Engineer: The target is a sucrose-phosphatase C-terminal domain-containing protein from Alphaproteobacteria, possibly just one domain of it.

Target sequence: MDVACGREVTDLHVFLQAWLTGTVPRDAATFARFGDVICDSFLIISPLGTITDRAALLPEFEASHGVLAPQAADFRIWIENCRCVRSLGDRALVLYEEWHSLGDATSARLTTALFERHPAAPNSVTWAHVHETWLPGHAPAAGERYPEPAPG

The starting design is a 90-residue minibinder: MLTDEELLRKAERAAAAMKKALDLLEKRGNDVPGQLIELVFMSMMKVPQLRAMAKKYYAMFQGGNKVQAVRNVIRELEEEIERLRRKLGQ

Where does it sit on the target?

Analyst: The site spans helices, strands and loops. The binder's first helix lies along the target's Pro59 to Gln71 stretch, its second reaches Glu60, Phe75, Leu102 and Arg109, and its third meets Tyr146. Every structure and binding outcome here comes from computation, with nothing measured.

Engineer: What does Y58T do, in the binder's third helix?

Analyst: It is predicted to bind more weakly than the start. The binder's Tyr58 rests against the target's Tyr146, and threonine is probably too short to replace that ring. The variant has no reliable placement, so its contacts are unknown.

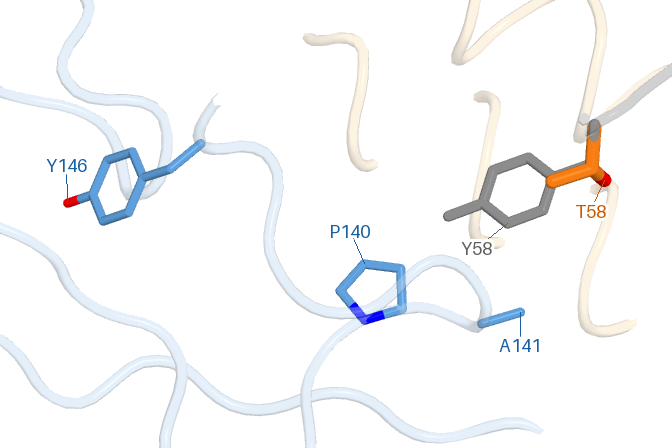
Y58T, with the old side chain in gray, the new one in orange and the target's Pro140, Ala141 and Tyr146 in blue. The close-ups each come from a single predicted structure, whose polar contacts are dashed; the text counts only contacts that most of the models share.

Engineer: And R13Y, in the first helix?

Analyst: That is a large predicted loss. The binder's Arg13 lies against the target's Pro70 and Gln71. A rigid ring may follow that loop less well than a flexible chain, though the tyrosine complex is too uncertain to confirm it.

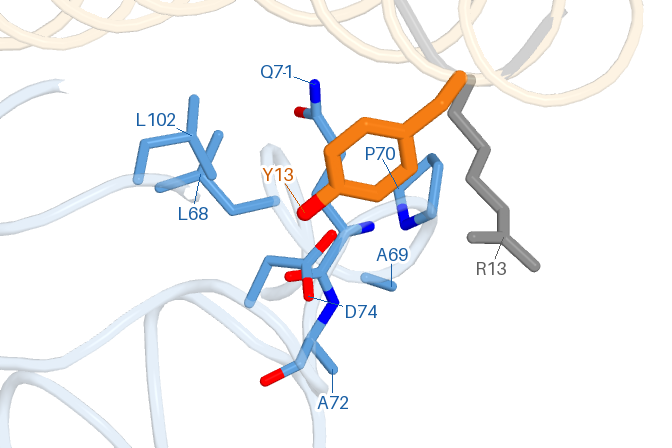
R13Y, laid onto the earlier design's pose, near the target's Pro70, Gln71 and Asp74.

Engineer: How does L39A fare, in the second helix?

Analyst: The modelled interaction gets much weaker. The binder's Leu39 nestles against the target's hydrophobic Phe75 and Leu102. Alanine likely leaves that patch poorly covered, and no dependable arrangement emerges for it.

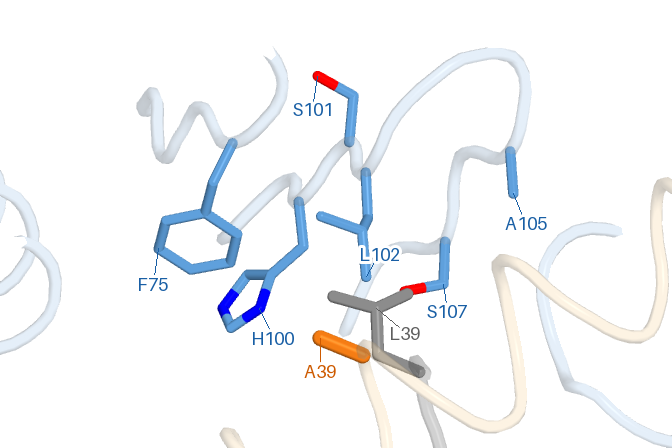
L39A beside the target's Phe75, His100 and Leu102.

Engineer: What about a larger ring at position 58, Y58W?

Analyst: It comes out behind the start in the prediction. Tryptophan may not reproduce tyrosine's fit against the target's Tyr146, but where it would sit is unresolved.

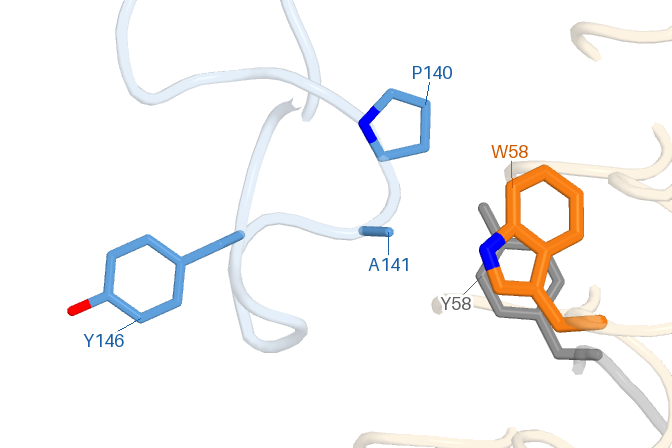
Y58W with the target's Pro140, Ala141 and Tyr146.

Engineer: K10R keeps a positive charge in the first helix. What happens?

Analyst: Predicted binding weakens. The binder's Lys10 only grazes the target's Asp74, and the arginine variant cannot be placed with confidence, so the contacts don't explain this loss.

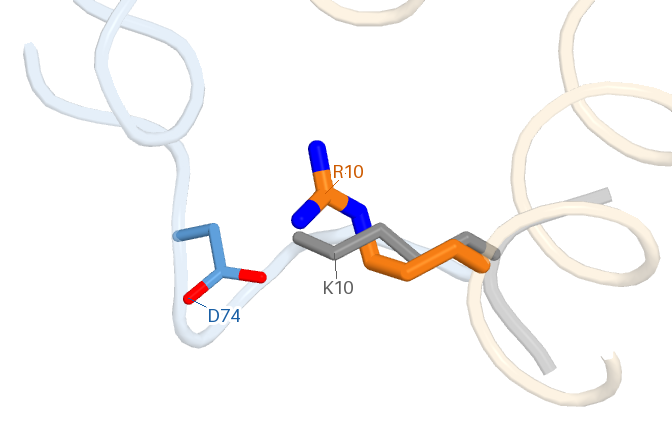
K10R and the target's Asp74.

Engineer: What does V32N do, early in the second helix?

Analyst: It falls far behind in the prediction. The binder's Val32 leans on the target's Glu60 and hydrogen-bonds to it through the backbone. Asparagine could in principle keep that bond, so its polar side chain is the likelier problem, although its position is uncertain.

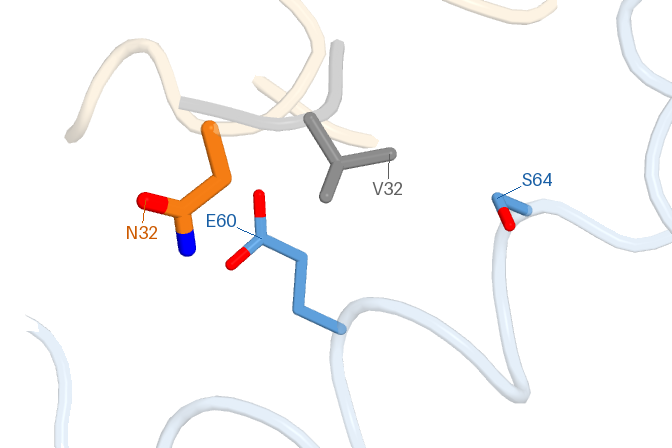
V32N, overlaid on the earlier design's pose, with the target's Glu60 and Ser64.

Engineer: And K46F, farther along that helix?

Analyst: It is predicted to bind much more weakly, leaving the start as the running best. The binder's Lys46 lies against the target's Asp104 and Ala105. Losing a positive charge beside aspartate may be costly, but there is no trustworthy phenylalanine complex to inspect.

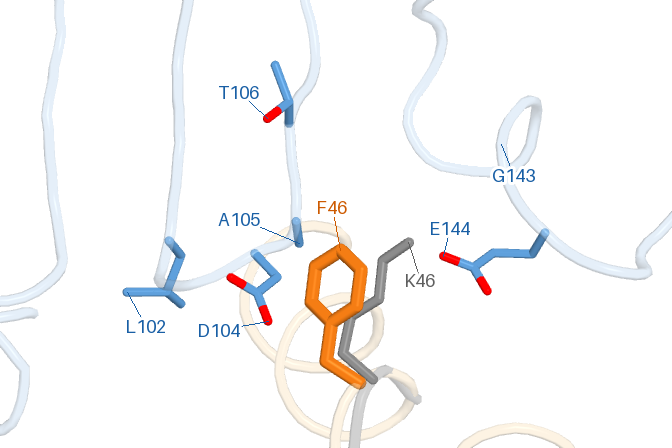
K46F, laid onto the earlier design's pose, near the target's Asp104, Ala105 and Glu144.

Engineer: What comes of L24V, in the first helix?

Analyst: A large predicted gain, making this the running best. The binder's Leu24 touches the target's Ala63 and Ser64, whereas valine keeps only Ala63. Elsewhere, the binder's Val32 gains contact with the target's Phe61, and its Asp31 hydrogen-bonds to the target's Thr52 while approaching the like-charged Glu60. The binder's Asn30 stops resting against that glutamate. The shorter side chain may let the helices settle more snugly.

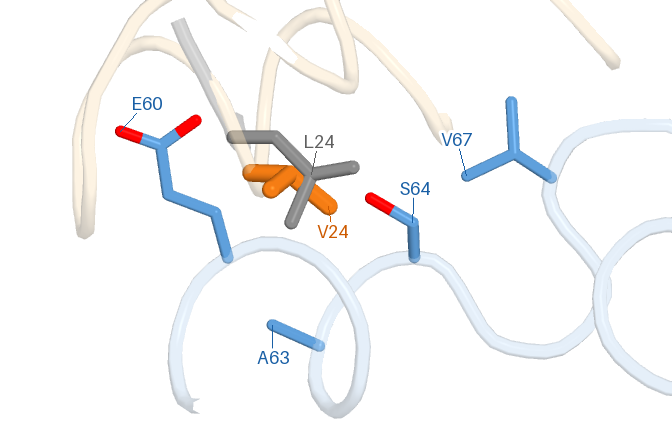
L24V beside the target's Ala63, Ser64 and Val67.

Engineer: With Val24 carried forward, what does Y58W do now?

Analyst: The prediction is essentially unchanged, and the substitution is not kept. Here the binder's Tyr58 only brushes the target's Pro140 and Ala142, and tryptophan similarly skims Pro140 and Ala141. The binder's Val40 also loses contact with the target's Leu102. Position 58 may matter less once it no longer rests on the target's Tyr146.

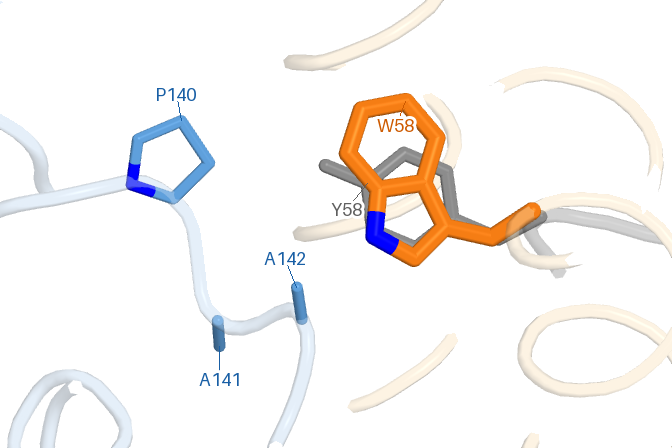
Y58W with the target's Pro140, Ala141 and Ala142.

Engineer: How about A21Y, in the first helix?

Analyst: The modelled interaction gets far weaker. The binder's Ala21 scarcely reaches the target's Val67, while tyrosine presses against it, and the binder's Leu39 picks up the target's Ala105. However, the binder's Asp31 loses its hydrogen bonds to the target's Thr52 and Glu60, along with the close approach of like charges. The bulky ring may shift the binder, gaining local contact at a cost elsewhere.

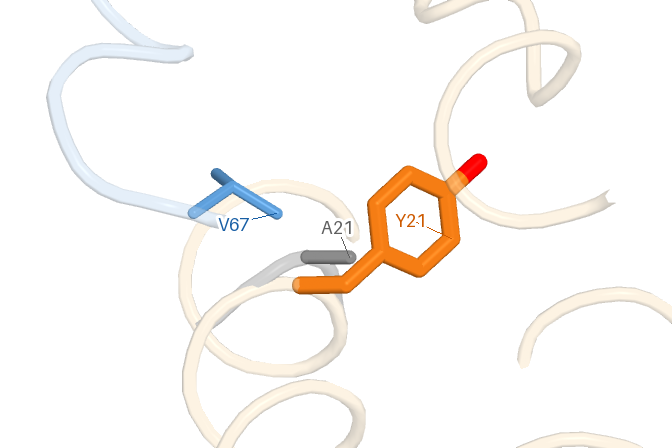
A21Y and the target's Val67.

Engineer: Back at position 39, what does L39Y give?

Analyst: A large predicted loss, with no convincing bound arrangement to replace leucine's fit against the target's Phe75 and Leu102. Since alanine also loses heavily, this patch seems to favor a medium-sized aliphatic side chain.

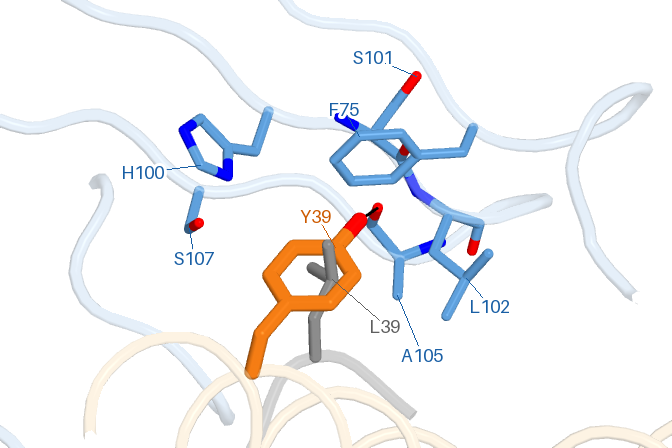
L39Y among the target's Phe75, His100 and Leu102.

Engineer: And V32K, which adds a positive charge?

Analyst: It comes out far behind the running best in the prediction. The binder's Val32 now touches the target's Phe61 as well as Glu60, while lysine's placement is unclear. Together with asparagine, this suggests the spot needs a compact nonpolar group despite the nearby acid.

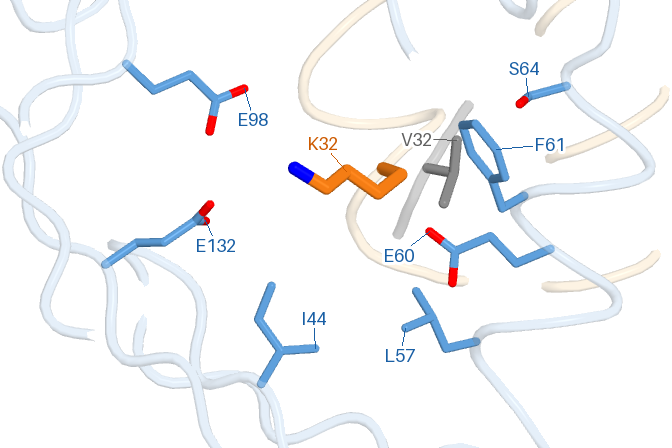
V32K near the target's Leu57, Glu60 and Phe61.

Engineer: What about its neighbor, with D31F?

Analyst: That variant is predicted to bind more tightly and becomes the running best. The binder's Asp31 hydrogen-bonds to the target's Thr52 but sits close to the negative Glu60. Phenylalanine keeps the backbone hydrogen bond to Glu60 and spreads across the target's Ile44, Ser46, Thr52 and Leu57. Nonpolar burial and relief of repulsion probably outweigh the lost bond to threonine.

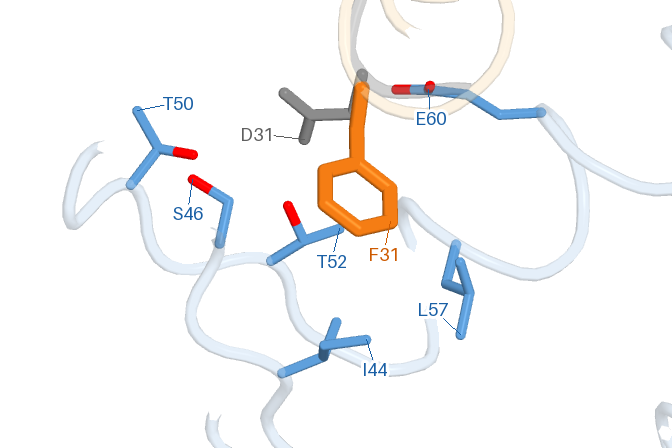
D31F with the target's Ile44, Ser46, Thr52, Leu57 and Glu60.

Engineer: With Val24 and Phe31 in place, how does M42N do in the second helix?

Analyst: It comes out about level in the prediction and is not carried forward. The binder's Met42 contacts the target's Ala105 and Pro140. Asparagine keeps Pro140 and hydrogen-bonds to the backbone of the target's Ala142, which the binder's Tyr58 now also rests against. The new contacts may roughly offset the lost one.

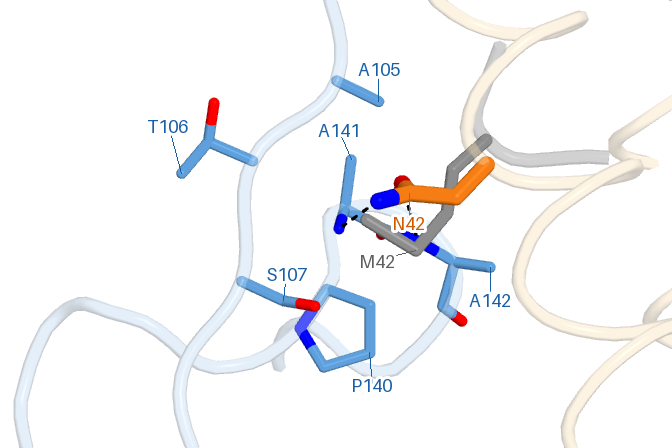
M42N beside the target's Ala105, Pro140 and Ala142.

Engineer: What happens with V24S?

Analyst: Predicted binding drops sharply. The binder's Val24 sits against the target's Ala63, and the serine variant has no reliable pose. With valine ahead of leucine too, the position appears to need a side chain that is both compact and hydrophobic.

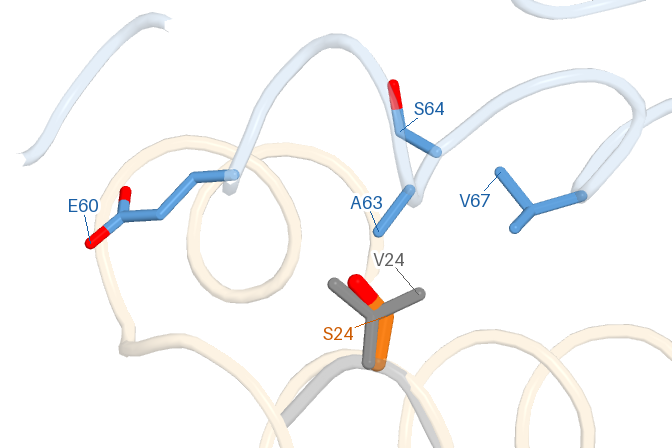
V24S near the target's Ala63, Ser64 and Val67.

Engineer: And K20F, one helical turn away?

Analyst: It is predicted to bind far more weakly. The binder's Lys20 stretches along the target's Val67 and Pro70. A broad ring may not fit where that slender chain does, though the variant's geometry is too uncertain to tell.

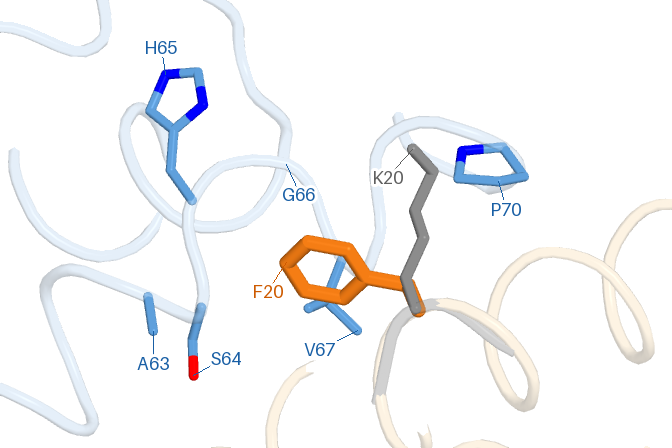
K20F, overlaid on the earlier design's pose, with the target's Gly66, Val67 and Pro70.

Engineer: Which design is best overall?

Analyst: The one carrying L24V and D31F, which comes out far ahead of the start in the prediction and has a confidently modelled interface.

Its sequence is: MLTDEELLRKAERAAAAMKKALDVLEKRGNFVPGQLIELVFMSMMKVPQLRAMAKKYYAMFQGGNKVQAVRNVIRELEEEIERLRRKLGQ

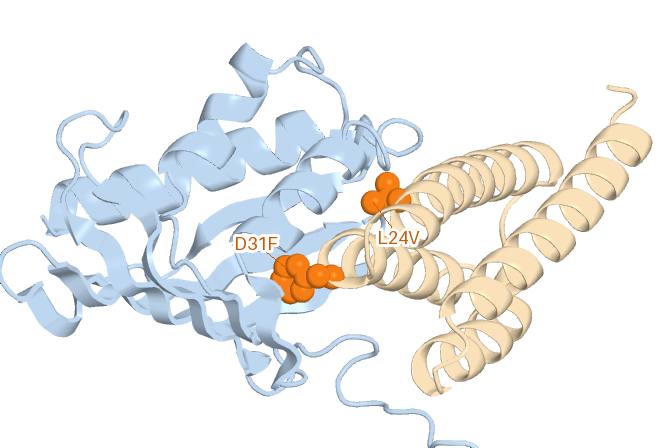
The whole final complex, with the target in pale blue, the binder in pale orange and the changed side chains, Val24 and Phe31, as orange spheres.

Engineer: So what does this target want from a binder?

Analyst: The predictions favor nonpolar side chains of closely matched size. On the binder, that means valine at 24 against the target's Ala63, phenylalanine at 31 over its Ile44 and Leu57, valine at 32 beside its Phe61, and leucine at 39 on its Phe75 and Leu102. The backbone at binder positions 31 and 32 hydrogen-bonds to the target's Glu60.

Along the target's loops, they favor keeping the binder's long, flexible Arg13, Lys20 and Lys46, where each aromatic replacement brings a large predicted loss. Binder position 42 tolerates asparagine, and 58 tolerates tryptophan once Val24 is present. The binder's Gln35 hydrogen-bonds to the target's Arg109, but no variant tests its importance.

The predictions disfavor serine at 24, polar or charged side chains at 32, a much smaller or bulkier residue at 39, and a large ring at 21. At 31, they prefer a hydrophobic ring to an acid next to the target's Glu60.